# Covering a greasy helix beside an open strand: a minibinder for methylmalonyl-CoA mutase

The target is the large subunit of bacterial methylmalonyl-CoA mutase, an enzyme that uses vitamin B12 to turn methylmalonyl-CoA into succinyl-CoA. The sequence used here may be only one domain of it.

Target: MGPLFQTPEEAAKQAVENDVHVVGVSSLAAGHKTLVPQIVNELKKLGREDIMVIVGGVIPAQDYDALYKAGAVAIFGPGTSVSAASIKLMELLLQKFE

The binder is an 81-residue minibinder, and this is the first reference, the design that edits are compared with.

Starting design: EIFILFEDNDLKKFLGREFSEEEALRVVKRVGRKLRENFFDEDEEEVEEEFERNADRFYNLFKRLVDRFSKRIRKDLKKLQ

This is the structural model for those sequences.
């Protein structure tokens, strides 16, 4: 059974319905450049811009600025450990709840 | 691929109660596993060792997070009055 395909609209709806604080977008298949703006826009349509969007995986350095401008709050490249990323994520949530 | 992290219940279930390092790490490790599966190609055993090596830090951060979240909820409820 392969993974279910999930559109940005469906992901945003699920994030809102489940009261999530963070949505992650993986760079596998280089989809991050289109998915990130789309998921951020869908969250805005639902009145939930407060839900944080993070991006990770093998991300070309030239894409970072555009991803931040699109609304990503953090980008985790291949040099970041899982533990370091987890710490950063909790620090971002601390800021969100300030 | 799109995935979710830190559902509201991941924090709400700790409101108003004390909890152990083990309970906190269970949530943090679940988040870490999703990060590993989606973002990184890091060995599972090495990740587990990193979390255990930094257990006190994760526990203290998670406690701060639950406390901050609790204060934010109370503040937001007052705005509705």
């Amino acid at each position: 059974m392969g993974p279910l395909f999930q559109t940005p609209e469906e992901a945003a709806k699920q994030a809102v319905e489940n009261d999530v604080h963070v949505v992650g977008v993986s760079s596998l298949a280089a989809g991050h450049k289109t998915l990130v703006p789309q998921i951020v826009n869908e969250l805005k349509k639902l009145g939930r811009e407060d839900i944080m969007v993070i991006v990770g995986g093998v991300i070309p350095a030239q894409d970072y600025d555009a991803l931040y401008k699109a609304g990503a709050v953090a980008i985790f490249g291949p040099g970041t450990s899982v533990s370091a990323a987890s710490i950063k994520l909790m620090e971002l949530l601390l800021q969100k709840f300030e | 691929e799109i995935f979710i992290l830190f559902e509201d219940n991941d924090l709400k279930k700790f409101l108003g109660r004390e909890f152990s390092e083990e309970e906190a790490l269970r949530v943090v490790k679940r988040v870490g596993r999703k990060l590993r599966e989606n973002f990184f190609d890091e060995d599972e055993e090495e990740v587990e060792e990193e979390f255990e090596r930094n257990a006190d830090r994760f526990y203290n951060l998670f406690k701060r997070l639950v406390d901050r979240f609790s204060k934010r909820i109370r503040k937001d409820l007052k705005k509705l009055q």

The site poses two chemical problems side by side. One is a β-strand, His21 to Ser26, whose exposed edge offers backbone hydrogen bonds. The other is a helix running from Val82 to Phe97, with a face of Ile87, Leu89, Met90, Leu93 and Leu94 that water covers poorly. Polar and charged groups, including Asp19, Ser83 and Glu98, sit around the rim. The starting binder answers with a strand (residues 2 to 7) paired to the target's strand, and two helices laid over the greasy surface. Nothing here was measured at the bench: the structures and the binding outcomes alike are computed predictions.

1. The first variant was L65K + F69Y, both on the binder's third helix. Scoring L65K + F69Y suggests much poorer predicted binding to the target. Leu65 had packed against the target's Met90, Leu93, Leu94 and Phe97; Lys65 kept only Leu93 and Phe97. Phe69 had rested on His21 and Phe97, while Tyr69 was left with a glancing contact to His21. A likely reason is that a charged lysine sits poorly among hydrophobic side chains, though the pair can't be separated. The reference stayed as it was.

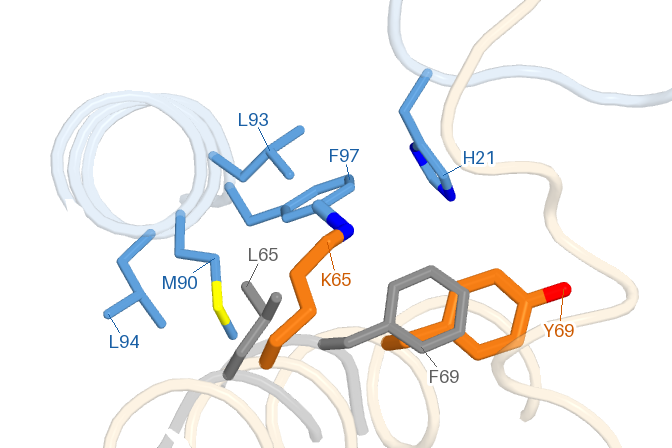
L65K + F69Y beside the target's His21, Met90, Leu93, Leu94 and Phe97, with the old side chains in gray, the new ones in orange and the target's residues in blue. These views use one predicted model apiece and draw its polar contacts as dashes; the discussion ignores those that don't recur across predictions.

2. Next came L11F + L65R, one edit on the first helix and one on the third. The outcome of L11F + L65R is a large predicted loss of binding to the target. Leu11 had packed on the target's Phe97, and Phe11 found no lasting partner. Arg65 kept only a weak touch on Leu94 where Leu65 had covered four residues. Arginine's charge probably suits this greasy patch badly, but Phe11 may share the blame. The reference was kept.

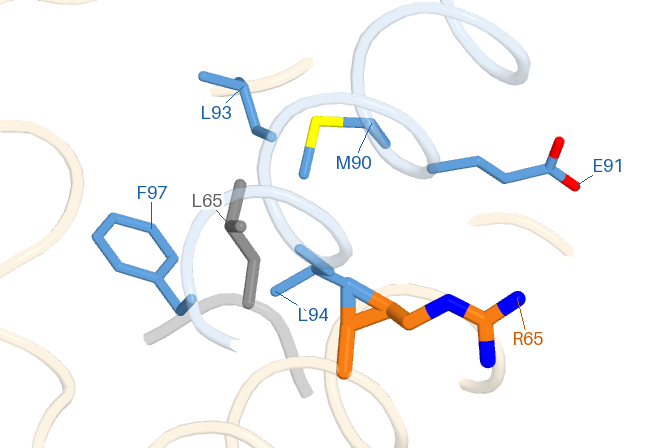
L65R near the target's Met90, Glu91, Leu93, Leu94 and Phe97.

3. This variant carried E50K + R57K, both on the third helix. The E50K + R57K variant of this binder is predicted to be no different from the reference in binding. Glu50 had hydrogen-bonded to the target's Ser83; Lys50 only brushed Ser81 and Ser83. Lys57 still packed on Ile87, as Arg57 had. The lost hydrogen bond apparently counted for little, perhaps because water can satisfy polar groups at a rim. Neither edit was carried forward.

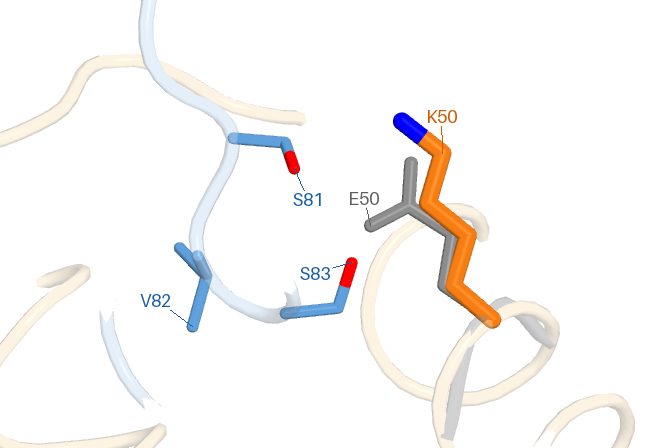
E50K facing the target's Ser81, Val82 and Ser83.

4. E50R + L61V again changed the third helix. The E50R + L61V change is predicted to be neutral for binding. Arg50, like lysine before it, gave up the hydrogen bond to the target's Ser83 for faint contacts. Leu61 had packed on Ile87 and Met90, and the shorter Val61 kept only Met90. Valine is smaller but still hydrophobic, which may be why the swap was tolerated. The reference did not change.

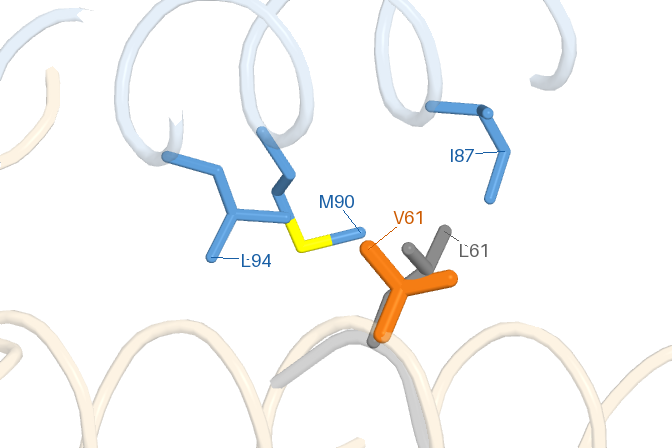
L61V near the target's Ile87, Met90 and Leu94.

5. F6W + L65Q paired a strand edit with a helix edit. Binder with F6W + L65Q: a weaker predicted hit than the reference. Trp6 kept its backbone pairing with the target's His21, but its ring no longer packed on His21 or Leu89 and picked up Met90 instead. Gln65 gained a side-chain hydrogen bond to the backbone of Met90, yet lost Phe97. One new hydrogen bond may not repay placing a polar amide where leucine had been. Which edit cost more is unknown, and neither was kept.

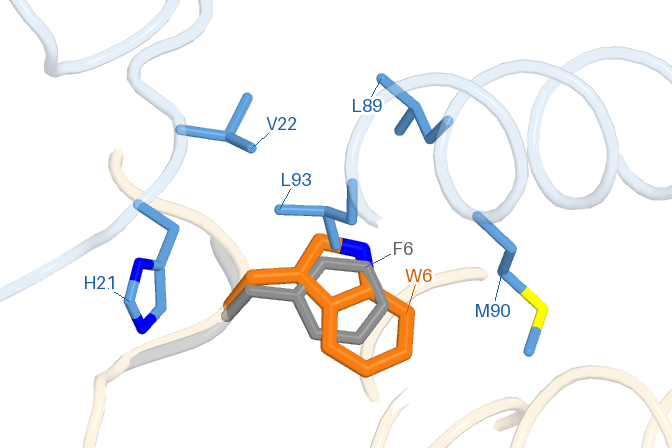
F6W among the target's His21, Val22, Leu89, Met90 and Leu93.

6. L5E + L65W also touched both the strand and the third helix. Scoring L5E + L65W suggests much poorer predicted binding to the target. Leu5 had packed on the target's Val22; Glu5 kept the backbone hydrogen bonding but not that packing. Trp65 held Leu93 and Phe97 and let go of Met90 and Leu94. A negative charge replacing a greasy side chain is a plausible cost, although the tryptophan was there too. The reference stood.

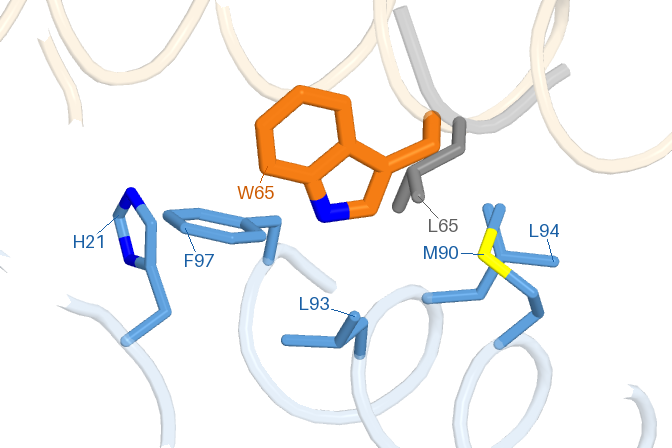
L65W near the target's His21, Met90, Leu93, Leu94 and Phe97.

7. L11T + E50A trimmed two side chains. The outcome of L11T + E50A is no real predicted change in binding to the target. Thr11 lost the packing that Leu11 had on the target's Phe97, and Ala50 lost the hydrogen bond to Ser83. Elsewhere, the binder's Leu5 gained contact with Ile54 and Leu89. Those gains may have offset the losses, or neither position may matter much. The reference carried on unchanged.

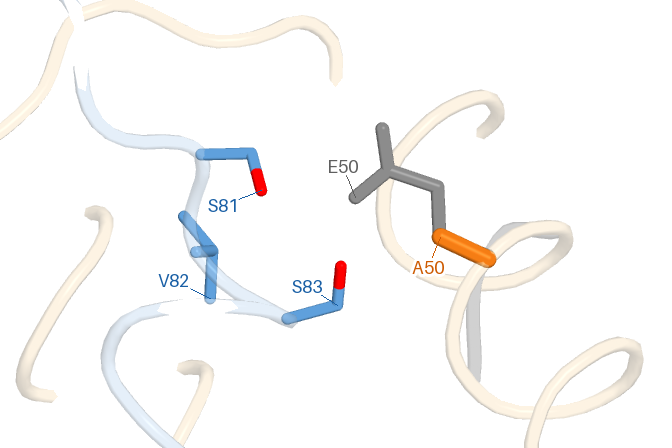
E50A beside the target's Ser81, Val82 and Ser83.

8. I4W + N38E changed the strand and the second helix. The I4W + N38E variant of this binder is predicted to be no different from the reference in binding. Ile4 had packed on the target's Val20 alone, whereas Trp4 spread over Phe5, Gln14, Ala15, Asn18 and Val20. Asn38 had used its backbone to hydrogen-bond to Ser26, and Glu38 barely met that residue. The added aromatic surface brought no predicted gain, and the contacts do not show why. Both edits were dropped.

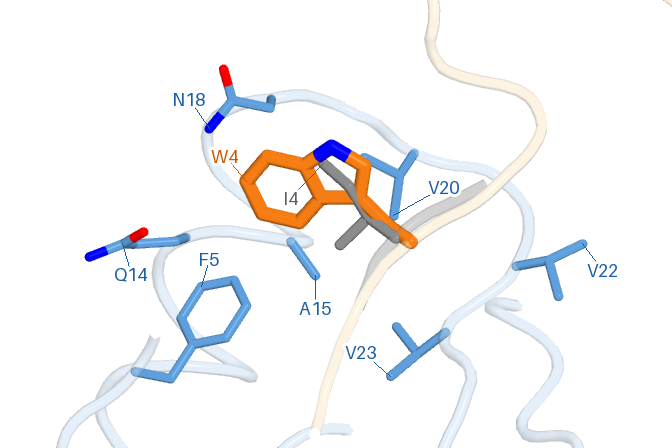
I4W among the target's Phe5, Gln14, Ala15, Asn18, Val20, Val22 and Val23.

9. R68V + F69R altered neighbors near the end of the third helix. The R68V + F69R change is predicted to help binding. Arg68 had hydrogen-bonded through its side chain to the backbone of the target's Leu94; Val68 lost that but packed on Leu94, Phe97 and Glu98. Arg69 kept Phe69's contact with Phe97 and gave up His21. Arginine may suit this edge because its long chain can cover a ring while its charge stays in water. Both edits were carried forward, making this the new reference.

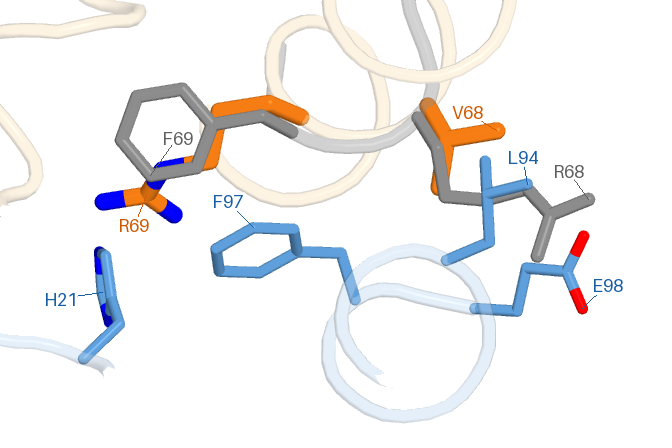
R68V + F69R beside the target's His21, Leu94, Phe97 and Glu98.

10. E7R + V68R, tested on the new reference, put arginine back at position 68. Binder with E7R + V68R: a comparable predicted hit to the reference. Arg7, like Glu7 on the strand, made only slight contact with the target's Asn18 to His21. Arg68 regained the side-chain hydrogen bond to the backbone of Leu94 and still packed on Leu94, Phe97 and Glu98. With valine and arginine scoring alike here, the previous gain may owe more to Arg69 than to Val68. The reference kept Glu7 and Val68.

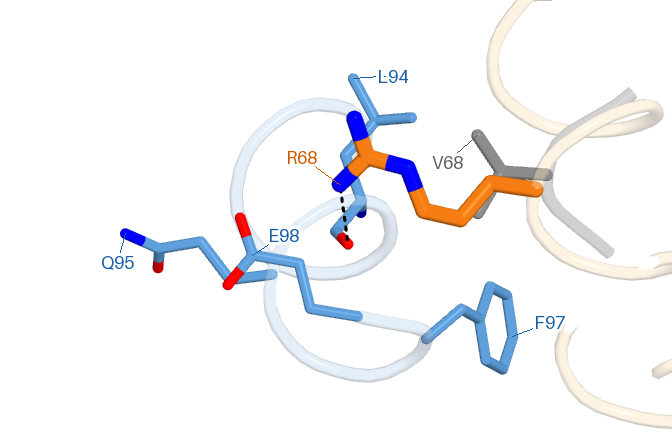
V68R near the target's Leu94, Gln95, Phe97 and Glu98.

11. L11E + E50A returned to two positions already seen. Scoring L11E + E50A suggests much poorer predicted binding to the target. Glu11 traded Leu11's packing on the target's Phe97 for contact and a hydrogen bond with His21, and Ala50 again lost the one to Ser83. Since E50A had been harmless beside L11T, the glutamate is the likelier problem, perhaps because its charge sits near hydrophobic Phe97. Neither edit was retained.

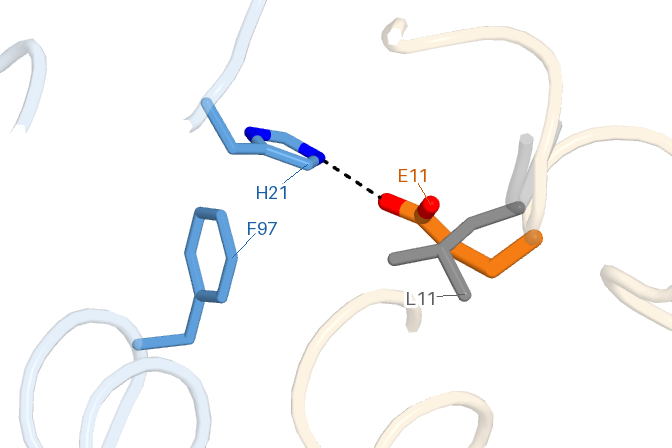
L11E beside the target's His21 and Phe97.

12. L5R + R57N came next, on the strand and the third helix. The outcome of L5R + R57N is a large predicted loss of binding to the target. Leu5 had packed on the target's Val22, Ile54 and Leu89; Arg5 kept the backbone bond to Val22 but packed only on Val20. Asn57, shorter than arginine, hardly reached Ile87. Arginine's charge probably fits poorly in Leu5's greasy setting, though R57N may have added to the loss. The reference remained.

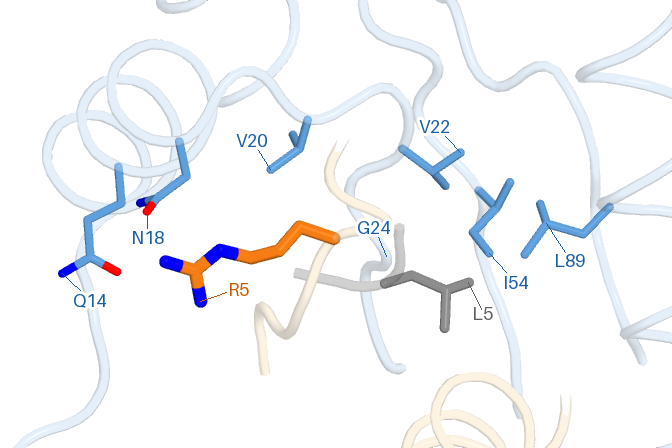
L5R among the target's Gln14, Asn18, Val20, Val22, Gly24, Ile54 and Leu89.

13. E7D + F40Y made two conservative swaps, on the strand and in a loop. The E7D + F40Y variant of this binder is predicted to be no different from the reference in binding. Asp7 packed on the target's Val20. Phe40 had sat against Phe76, Thr80, Val82 and Ala85; Tyr40 let go of Phe76 but gained a side-chain hydrogen bond to the backbone of Thr80. That exchange may roughly balance, as both side chains are aromatic. The edits went no further.

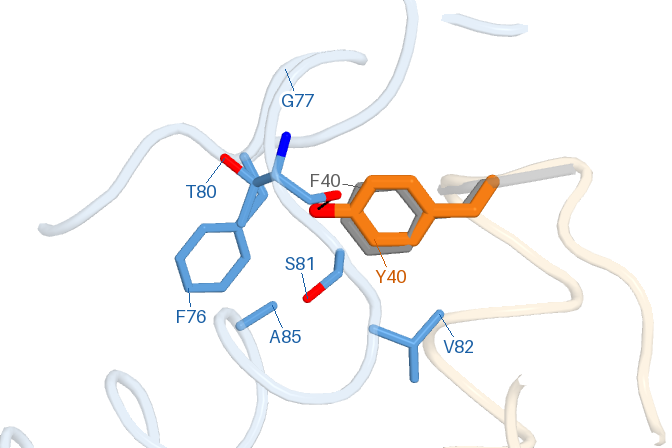
F40Y near the target's Phe76, Gly77, Thr80, Ser81, Val82 and Ala85.

14. E7F + E42P changed the strand and the loop before the third helix. The E7F + E42P change is predicted to hurt binding. Phe7 gained packing on the target's Asn18 and Val20. Glu42 had packed on Ser81 and Val82, with its side chain hydrogen-bonded to the backbone of Val82, and Pro42 kept none of this. Proline has no polar side chain to replace that bond, a probable part of the cost. The reference held on to both glutamates.

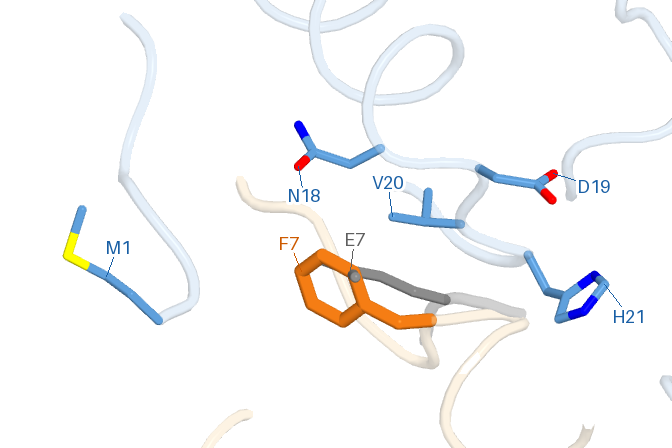
E7F near the target's Met1, Asn18, Asp19, Val20 and His21.

15. R36H + L65F edited the second and third helices. Binder with R36H + L65F: a far weaker predicted hit than the reference. Yet His36 still packed on the target's Val82, as Arg36 had, and Phe65 still met Leu93, Leu94 and Phe97, just as Leu65 had. Some packing was lost elsewhere, from the binder's Ile2 and Leu5, but the contacts don't really explain so large a drop. The reference was untouched.

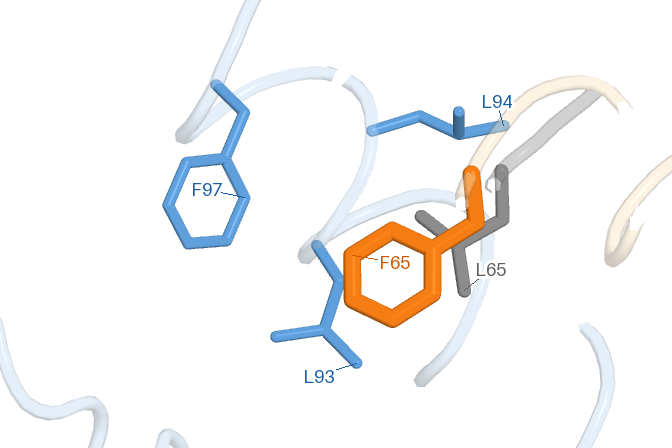
L65F beside the target's Leu93, Leu94 and Phe97.

16. E50D + L61K came next on the third helix. Scoring E50D + L61K suggests much poorer predicted binding to the target. Asp50 kept the hydrogen bond to the target's Ser83. Leu61 had packed on Ile87 and Met90, and Lys61 held only Ile87. Val61 had made do with a single partner at no predicted cost, so lysine's charge is a more likely culprit than the lost contact, with E50D not ruled out. Leu61 stayed in the reference.

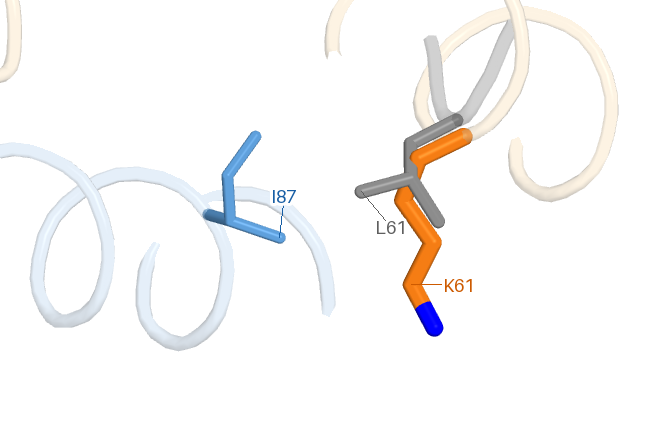
L61K near the target's Ile87, with the old binder laid onto the new pose.

17. L35M + F39W exchanged two side chains on the second helix. The outcome of L35M + F39W is a predicted gain in binding to the target. Leu35 had packed on the target's Ala85 and Ser86, and Met35 reached Val82 and Leu89 as well. Trp39 held most of Phe39's pocket, including Ile54, Val55, Gly56 and Phe76, and added a side-chain hydrogen bond to the backbone of Val25. Larger hydrophobic side chains seem to suit this area, but the two edits were never separated. Both joined the reference.

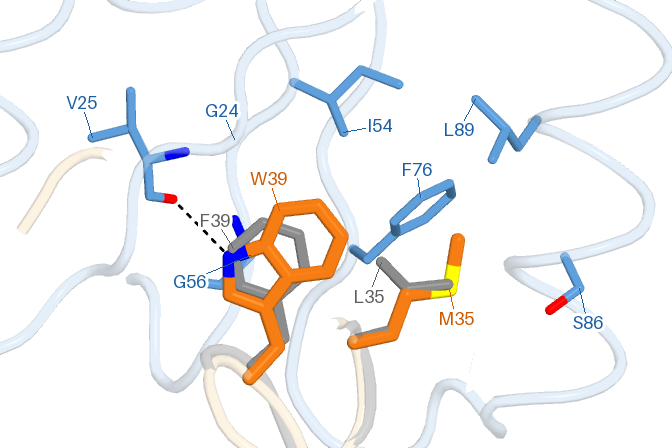
L35M + F39W among the target's Gly24, Val25, Ile54, Gly56, Phe76, Ser86 and Leu89.

18. V68R + R72Q, tested on the updated reference, changed the end of the third helix. The V68R + R72Q variant of this binder is predicted to be no different from the reference in binding. Arg68 again bonded to the backbone of the target's Leu94. Arg72's side chain had bonded to the backbone of Phe97 and Glu98; Gln72 bonded to that of Lys96 and still packed on Phe97. Glutamine is polar too, which may be enough here. The reference did not move.

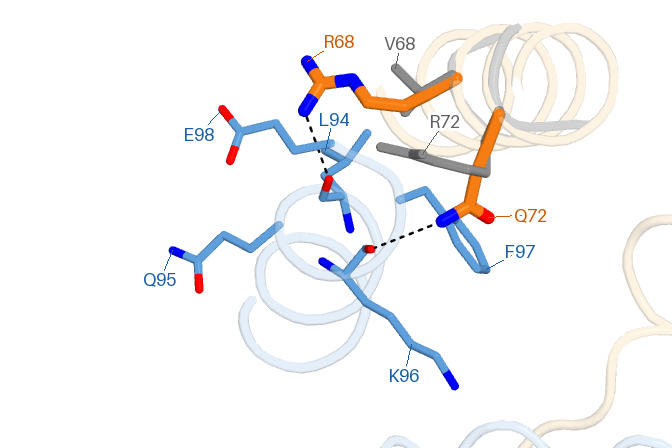
V68R + R72Q near the target's Leu94, Gln95, Lys96, Phe97 and Glu98.

19. F51L + V68R also worked on the third helix. The F51L + V68R change is predicted to be neutral for binding. Phe51 had packed on the target's Val82 and Ser86, while Leu51 packed on Ser83. Arg68 made the same bond to Leu94's backbone as before. Leucine is smaller than phenylalanine but still hydrophobic, which may be why little was lost. Neither edit was adopted.

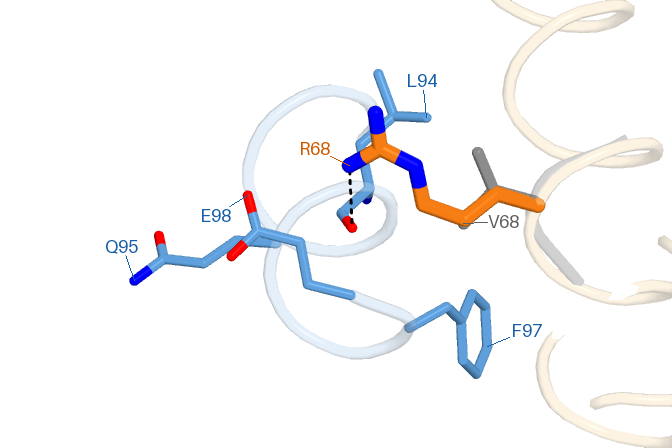
V68R beside the target's Leu94, Gln95, Phe97 and Glu98.

The best design overall is therefore the start plus R68V + F69R and L35M + F39W, and it is predicted to bind better than the start.

Final design: EIFILFEDNDLKKFLGREFSEEEALRVVKRVGRKMRENWFDEDEEEVEEEFERNADRFYNLFKRLVDVRSKRIRKDLKKLQ

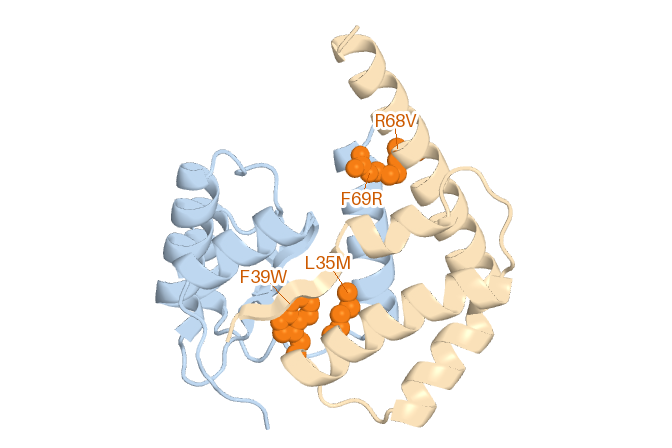
The whole final complex, with the target in pale blue, the binder in pale orange and the side chains that differ from the start as orange spheres.

What does this target want from a binder? The predictions favor a strand that pairs with His21 to Ser26 through its backbone, with a hydrophobic residue at position 5. Glutamate and arginine there both came with large predicted losses, though each had a partner edit. On the third helix, they favor leucine at position 65, facing Leu93, Leu94 and Phe97. Lysine, arginine, glutamine, tryptophan and phenylalanine all accompanied losses, always in pairs. Position 61 appears to need a hydrophobic side chain: valine was tolerated, while lysine came with a large loss.

On the second helix, methionine at 35 and tryptophan at 39 are favored as a pair. Near Phe97, arginine at 69 looks useful, while position 68 accepts valine or arginine. Position 11 tolerated threonine but probably not glutamate. In the loop, an aromatic residue at 40 and glutamate at 42 are sensible choices, though the case against proline at 42 is clouded by E7F.

The rim is more forgiving. Position 50 accepted lysine, arginine and alanine, so its hydrogen bond to Ser83 seems dispensable. The main thing to avoid, on these predictions, is placing charge at 5, 61 or 65, where the binder meets the target's greasy surface.